The binder covers a mostly helical surface of Armadillo repeat-containing protein 2 from Mytilus galloprovincialis, where hydrophobic side chains lie among polar and acidic ones. It is a 69-residue minibinder with three helices and a short tail.

Target sequence: MMITMLDSGNREVVYIACGVLINFMVDDENRSVLKKDGGIAKLIEVLRDFAKTDWELASMVCQILWNYSVKITSTNSCFGEQESKDLNDVLLELLDRECAFEDLDEEDEEMKHFFHDTWSEDFCPVATQLLQRMESYSSDLEPIESPSES

Starting binder sequence: SDELREAIKELIPAVEEALEEKAGSGNDELIDALQEIRAAMKEAIESDLSDEEKFRELRDFLRRHKLLQ

A model of the two together, with the target as the first chain:
Amino acid sequence: MMITMLDSGNREVVYIACGVLINFMVDDENRSVLKKDGGIAKLIEVLRDFAKTDWELASMVCQILWNYSVKITSTNSCFGEQESKDLNDVLLELLDRECAFEDLDEEDEEMKHFFHDTWSEDFCPVATQLLQRMESYSSDLEPIESPSES
Amino acid sequence: SDELREAIKELIPAVEEALEEKAGSGNDELIDALQEIRAAMKEAIESDLSDEEKFRELRDFLRRHKLLQ
Repeated sequence: MMITMLDSGNREVVYIACGVLINFMVDDENRSVLKKDGGIAKLIEVLRDFAKTDWELASMVCQILWNYSVKITSTNSCFGEQESKDLNDVLLELLDRECAFEDLDEEDEEMKHFFHDTWSEDFCPVATQLLQRMESYSSDLEPIESPSES
Repeated sequence: SDELREAIKELIPAVEEALEEKAGSGNDELIDALQEIRAAMKEAIESDLSDEEKFRELRDFLRRHKLLQ
């Protein structure tokens, strides 16, 4: 499994591994192995480590998790209980423009535009879709009929 | 760099193993995607391009060959 490559401090290595993982996740057996081997937590670490410096890579992590969760029935069951909380928190933080750019130390106007453009064009769409999917299946409660106080 | 080249060398066997494992599965889209990825990685290893150019070409290839559910 390619999870050990996600531990690399080399962004290019992580990028290539993520590109392969996106395609691997269309297979049921590969999705099961990713979860078993702690891959969800590792992908969340990749977001924390690299997203603010490479929004395309952050979008690829979201695409891995999107493919991974295609048969989701419960967010906690799909991602893991702790991982669901961590993923939700990191996505909300990274989708907040103020948080996403608070650490940007870039003086070149063209590079500043690049970071803002990749955030808005590459990351936000898939991250928003993933978060919406997670929220749609995040109920830990039994199905509840109408708000008639039942 | 040397880390990128070594990573690609480790990924090629992993992709080849996945291809053998899925060879009768009927998931033709995955098999085709993995075959193309394997070819791109082998071409990157065999090329005379700089490591930076190899990464750029492989990145551009991976951008175009994403199966999304």

All structures here are computed, and every verdict on binding comes from a prediction about the interface, not a measurement. Each design is compared with the parent, the best design up to that point, and edits always refer to the binder.

## Leu58 in the third helix

The binder's Leu58 rests against the target's Ile16. What does L58N do?

The calculation strongly disfavors it and cannot place the binder with confidence. A polar amide probably suits this hydrophobic spot poorly, and it may also disturb the packing between the binder's own helices. The starting design remains the parent.

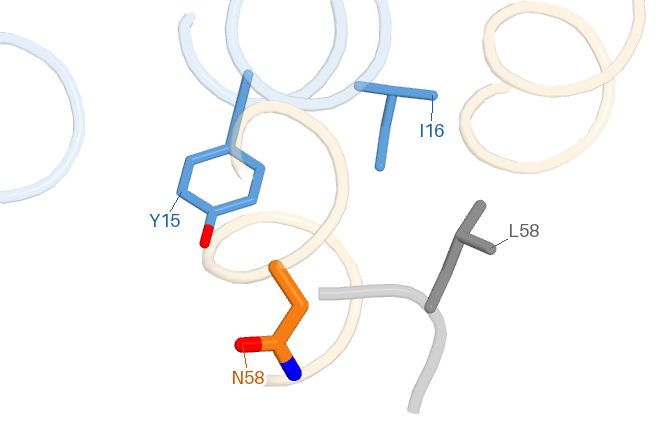
L58N is laid onto the parent's pose near target Tyr15 and Ile16, with the old side chain gray, the new one orange and target residues blue. Throughout, dashed lines are the polar contacts of just the one model drawn; a bond that most other predictions lack is treated as absent in the text.

## Arg63 in the third helix

Binder Arg63 lies against target Glu56 and forms a salt bridge with it. How does R63N fare?

The modelled interaction is about as strong as before, so the parent stays. Asn63 hydrogen-bonds to Glu56, while binder Arg59 picks up salt bridges to the target's Asp54 and Glu56, which may make up for the one lost.

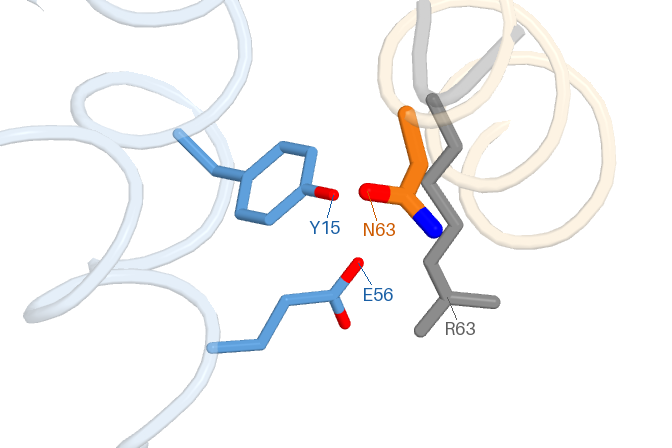
R63N is shown with target Tyr15 and Glu56.

## Glu10 in the first helix

What happens when E10A shortens a side chain that leans on the target's Met5?

Predicted binding hardly changes, and the edit is not kept. Ala10 only grazes target Met1 and Met5, and nearby contacts shuffle, with binder Ala7 now reaching Met5. The glutamate's contact appears to contribute little.

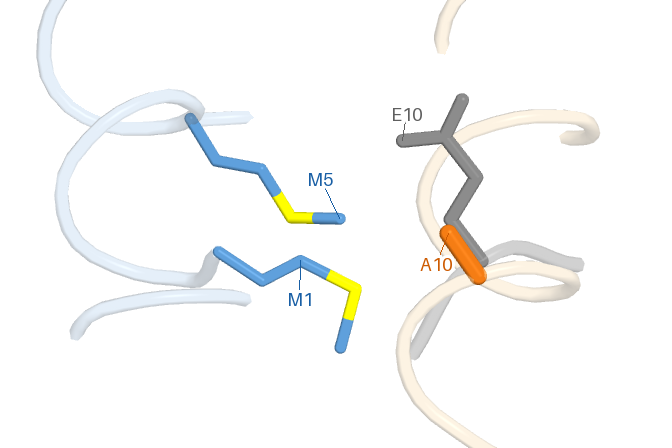
E10A appears beside target Met1 and Met5.

## Positions 3, 4 and 10

Binder Glu3 brushes target Asn10 and Val13, Leu4 sits against target Glu12 and Ile16, and Glu10 meets target Met5. What follows from combining E3M, L4Y and E10N?

This design is predicted to bind far more weakly, has no reliable pose and is set aside. Tyrosine may be too bulky for the leucine's place, but the three edits cannot be judged separately.

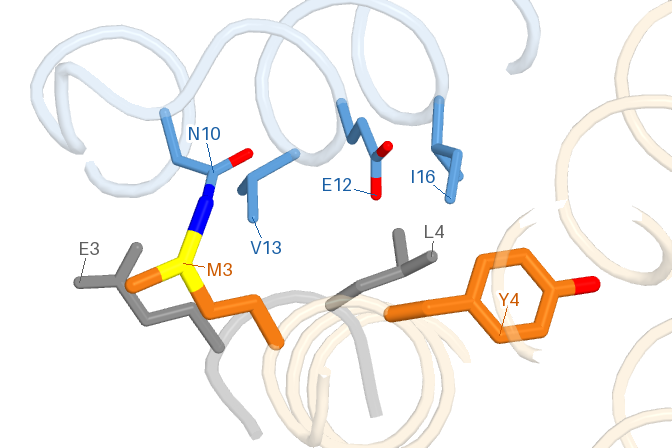
L4Y and E3M are shown with target Asn10, Glu12, Val13 and Ile16.

## Positions 7, 34 and 67

Binder Ala7 touches target Val13, and Leu34 touches target Phe24. In the binder's tail, Leu67 rests on target Val26 and makes backbone hydrogen bonds to target Asn23 and Asn67. How do A7E, L34R and L67P fare together?

The modelled interaction gets much weaker, leaving the binder's position uncertain, and the parent stands. Any of the three could be responsible: two put charges against hydrophobic partners, and proline has no backbone NH to donate a hydrogen bond.

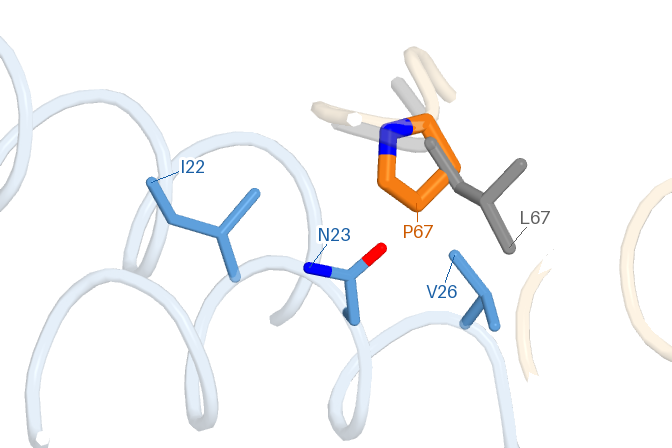
L67P is drawn near target Ile22, Asn23 and Val26.

## Positions 3, 58 and 69

Binder Glu3 skims target Asn10 and Val13, and Leu58 meets target Ile16. Gln69 lies against the target's Val26, Asn67 and Val70, with a backbone hydrogen bond to Asn67. What do E3D, L58V and Q69F do together?

The calculation has no real preference, so none is kept. The old contacts persist, and Phe69 adds a backbone hydrogen bond to target Trp66. Val58 still reaches Ile16, which, set beside L58N, suggests that hydrophobic character matters more there than exact shape.

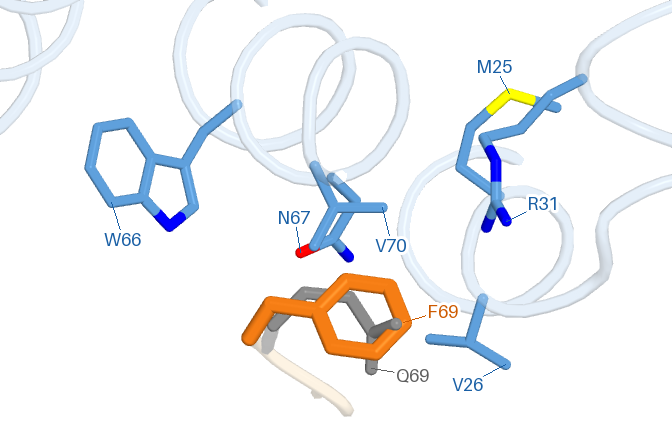
Q69F is shown among target Met25, Val26, Arg31, Trp66, Asn67 and Val70.

## Glu6 in the first helix

The binder's Glu6 has no steady contact with the target. What is the effect of E6D?

The design is predicted to bind more tightly and becomes the parent. Asp6 makes no steady contact either, so the contacts do not explain the gain.

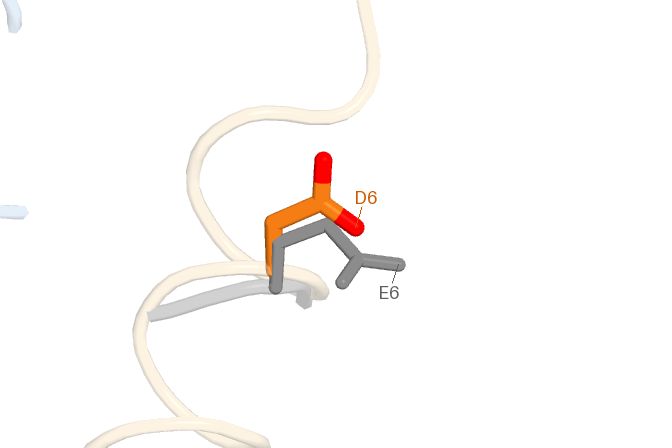
E6D is shown with no target residue close enough to draw.

## Lys66 in the tail

Binder Lys66 lies along target Ile22 and hydrogen-bonds to target Gln63. How does the calculation treat K66R?

It rates the two designs about equally, and lysine stays. Arg66 preserves both interactions, reaches target Met60 and forms a salt bridge with target Glu56. The cost of desolvating and ordering the arginine may offset these additions.

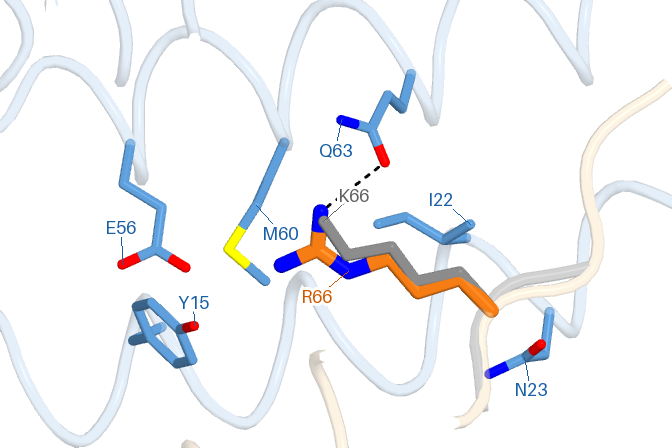
K66R appears with target Tyr15, Ile22, Asn23, Glu56, Met60 and Gln63.

## Another residue at position 66

What if K66I replaces the same lysine, with its contact to target Ile22 and hydrogen bond to target Gln63?

The modelled interaction gets weaker, and the edit is dropped. Ile66 still touches Ile22 but cannot make the side-chain hydrogen bond, and binder Leu30 loses contact with target Asp27. Since lysine and arginine both serve, position 66 seems to need a long side chain with a polar tip.

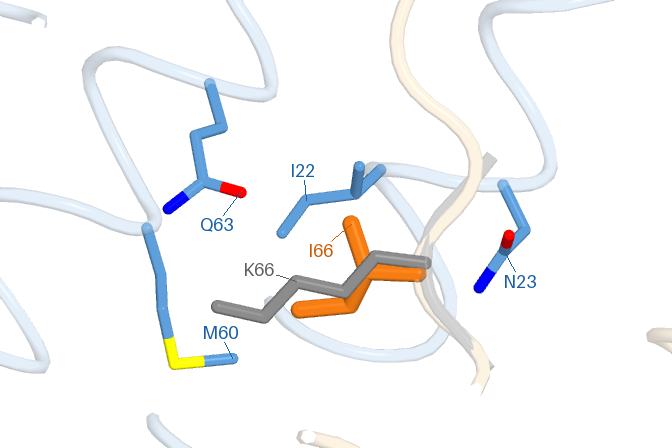
K66I is drawn with target Ile22, Asn23, Met60 and Gln63.

## Asn27 between the first two helices

The binder's Asn27 makes only glancing contact with the target's Val26 and Asp27. What comes of N27Q?

The calculation favors this design, which takes over as the parent. Gln27 hydrogen-bonds to target Asp27, probably because one more methylene brings its amide within reach. Meanwhile binder Leu30 slips away from Asp27, and binder Arg63 settles against target Glu56.

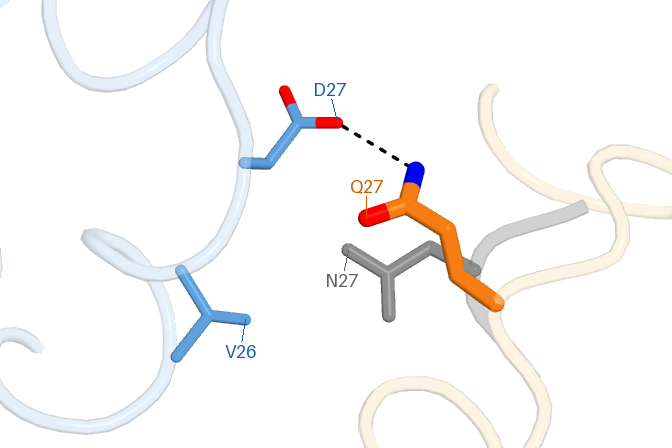
N27Q is shown beside target Val26 and Asp27.

## Leu68 in the tail

Binder Leu68 leans on the target's Gln63. Does L68I change the prediction?

Predicted binding stays about level, and the parent is unchanged. Ile68 touches the same glutamine, so the two isomers appear to do much the same job.

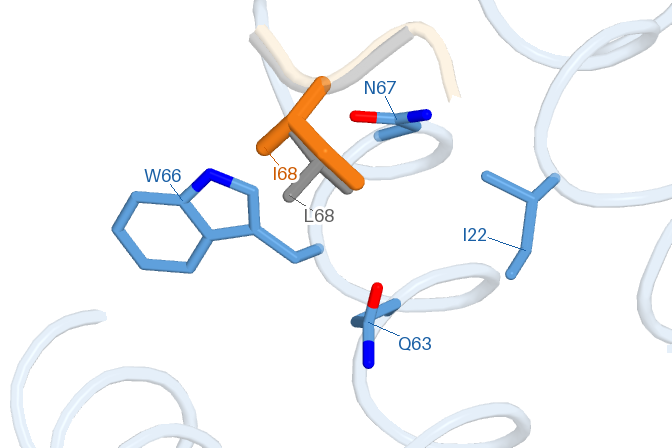
L68I appears near target Ile22, Gln63, Trp66 and Asn67.

## Charge at position 10

E10R reverses the charge of the binder residue that touches target Met5. How does the model respond?

The modelled interaction is essentially unchanged, and the edit is left behind. Arg10 has no steady target contact, and binder Ala7 also loses touch with Met5. Together with E10A, this suggests that neither the charge nor the contact at position 10 matters much.

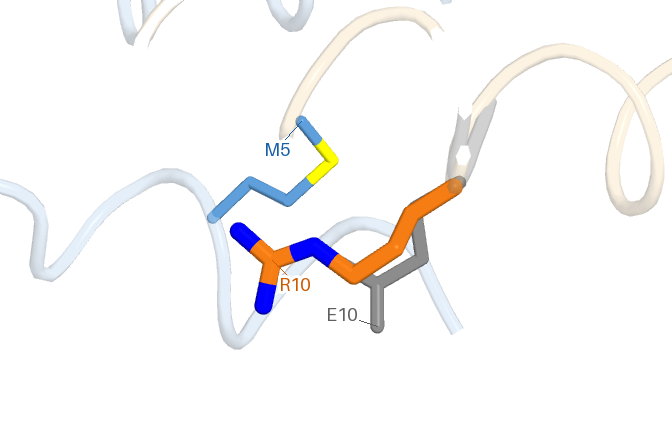
E10R is drawn with target Met5.

## Positions 13, 36 and 68

Binder Pro13 and Glu36 have no steady target contacts, while Leu68 rests on target Gln63. What results from P13E, E36D and L68I together?

Tighter binding is predicted, and all three edits pass into the new parent. Ile68 keeps the contact with Gln63, and Glu13 and Asp36 make no steady ones. Binder Leu11 gains target Ala17, while binder Leu4 and Ala7 lose target Glu12 and Met5, respectively.

L68I alone was neutral, which points to the other edits or to the combination. Removing a proline could make the first helix more regular, but no design isolates that effect.

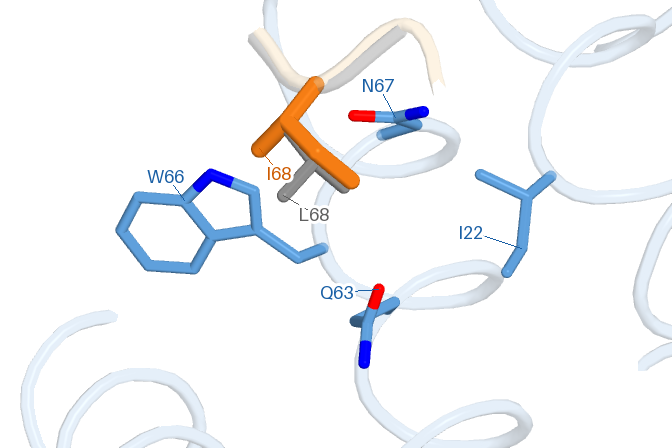
L68I, one of this design's edits, is shown with target Ile22, Gln63, Trp66 and Asn67.

## Position 66 in the new parent

Binder Lys66 still touches target Ile22 and hydrogen-bonds to target Gln63. What does K66R do in this background?

It is neither favored nor disfavored by the calculation, so lysine remains. Arg66 keeps those interactions and again adds target Met60 and a salt bridge to target Glu56, while binder Leu58 loses contact with target Ile16. An extra salt bridge need not strengthen a modelled interface.

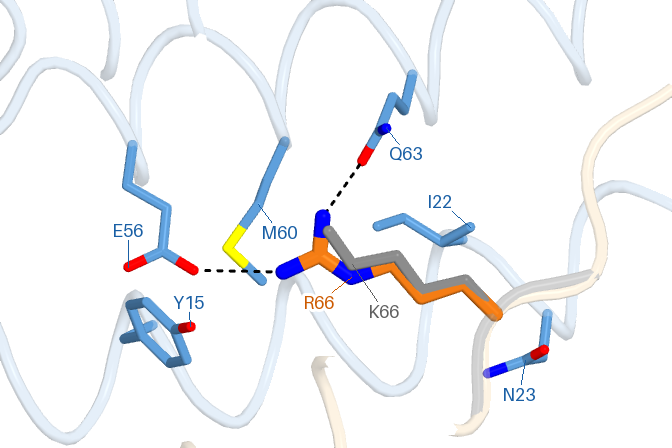
K66R is drawn among target Tyr15, Ile22, Asn23, Glu56, Met60 and Gln63.

## Leu34 in the second helix

The binder's Leu34 sits against the target's Phe24. What happens with L34F?

Predicted binding becomes far weaker, and leucine is retained. Phe34 still touches Phe24, but binder Glu3 loses its hydrogen bond and packing with target Asn10, and binder Lys22 no longer lies against target Asp27. Binder Glu21 also comes close to the like-charged target Glu29. The larger ring probably shifts the whole binder on the surface.

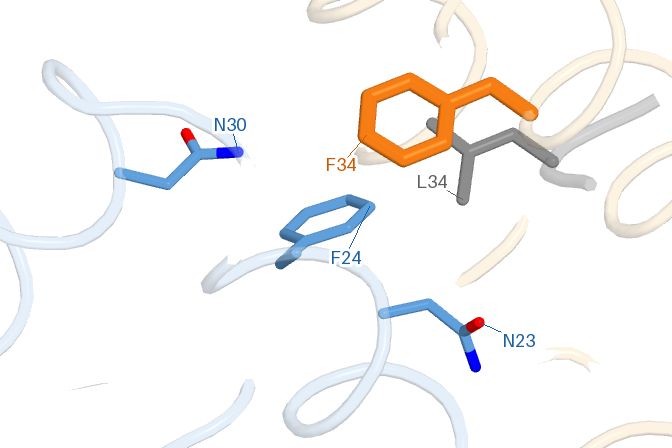
L34F appears with target Asn23, Phe24 and Asn30.

## His65 in the tail

Binder His65 hydrogen-bonds through its backbone to target Asn23. How does H65N compare?

The modelled interaction holds roughly steady, and the parent stays. Asn65 makes the same bond, as is reasonable for an interaction that does not use the side chain.

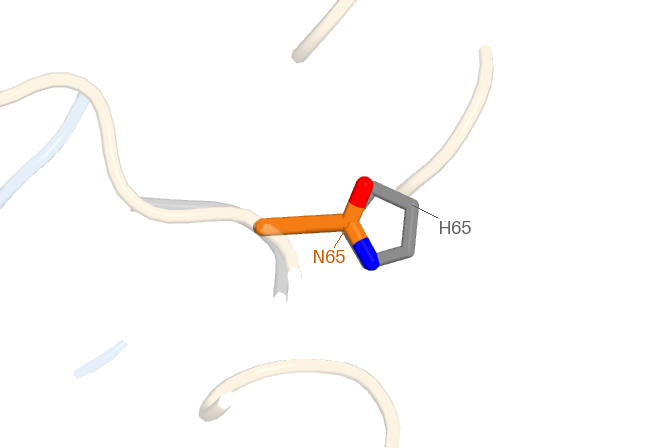
H65N is shown without target residues, as none is near enough to draw.

## Positions 7, 10 and 66

Binder Ala7 touches target Val13, Glu10 touches target Met5, and Lys66 engages target Ile22 and Gln63. What is predicted for A7F, E10T and K66R together?

The calculation disfavors the combination, so it is not adopted. Phe7 spreads over target Met5, Val13, Ile16 and Ala17, Thr10 meets target Met1 and Met5, and Arg66 repeats its earlier contacts. However, binder Glu3 loses its hydrogen bonds to target Ser8 and Asn10.

K66R alone was neutral, as were two other single edits at position 10. The bulky Phe7 is therefore the likeliest cause, though it is never tried alone.

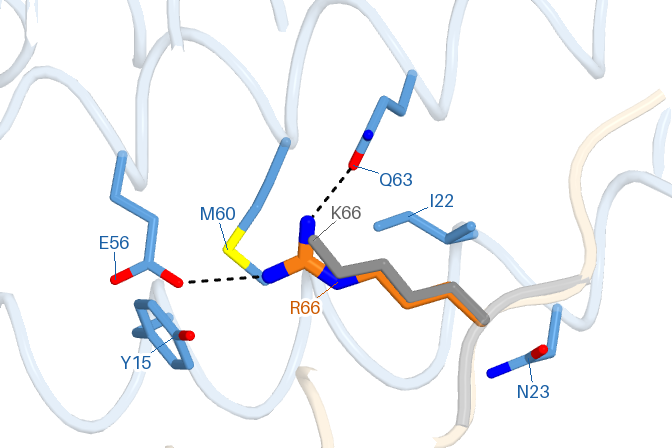
K66R from this combination is shown with target Tyr15, Ile22, Asn23, Glu56, Met60 and Gln63.

## Another residue at position 63

Binder Arg63 forms a salt bridge with target Glu56. What does R63F do?

The design is predicted to bind about as tightly as the parent and does not replace it. Phe63 lies against target Glu56, Met60 and Asp122, while binder His65 loses its backbone bond to target Asn23. With asparagine also tolerated, the salt bridge at position 63 appears dispensable.

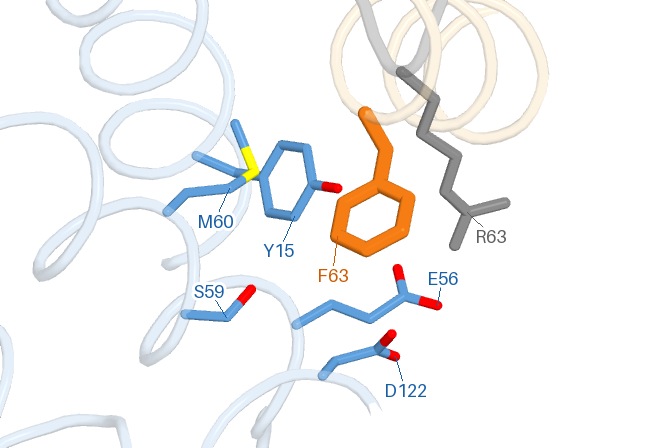
R63F is drawn with target Tyr15, Glu56, Ser59, Met60 and Asp122.

## What the target asks of a binder

The best design carries E6D, P13E, N27Q, E36D and L68I. It is predicted to bind far more tightly than the starting design, and its interface is modelled with confidence.

Final binder sequence: SDELRDAIKELIEAVEEALEEKAGSGQDELIDALQDIRAAMKEAIESDLSDEEKFRELRDFLRRHKLIQ

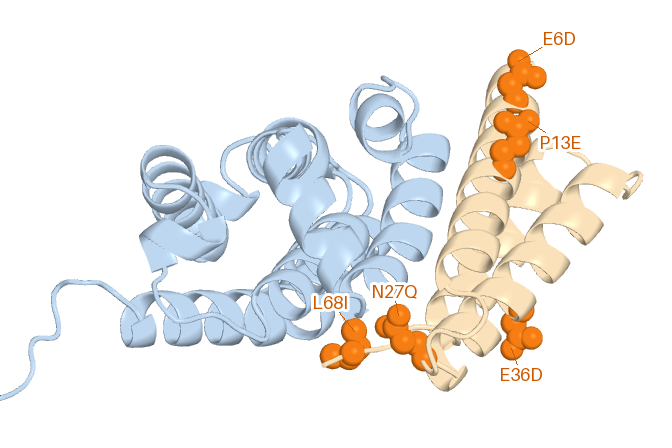
The final complex shows the target in pale blue, the binder in pale orange and the side chains that differ from the start as orange spheres.

The predictions favor a hydrophobic center that fits without crowding. Binder Leu11, Phe55, Leu58 and Leu62 gather around target Ile16, while binder Val15, Ala18 and Leu34 cover target Phe24. Of these, only positions 34 and 58 are edited: the first does best with leucine, and the second appears to need a nonpolar side chain. A small residue seems safest at binder position 7, facing target Val13.

Around that center, the favored design uses polar groups with enough reach. Binder Gln27 hydrogen-bonds to target Asp27, binder Lys22 pairs with target Asp27 and Glu29, and binder Glu3 bonds to target Ser8 and Asn10. Lysine or arginine at binder position 66 reaches target Gln63, and the tail's backbone bonds to target Asn23 and Asn67. Binder positions 10, 63, 65 and 68 accept the single edits tried, and changes away from the interface, such as E6D, can improve the prediction.

The calculations argue against asparagine at binder position 58, phenylalanine at 34 and isoleucine at 66. Less certainly, because these edits come only in combinations, they also argue against bulk at 4 or 7, charge at 7 or 34, and proline at 67.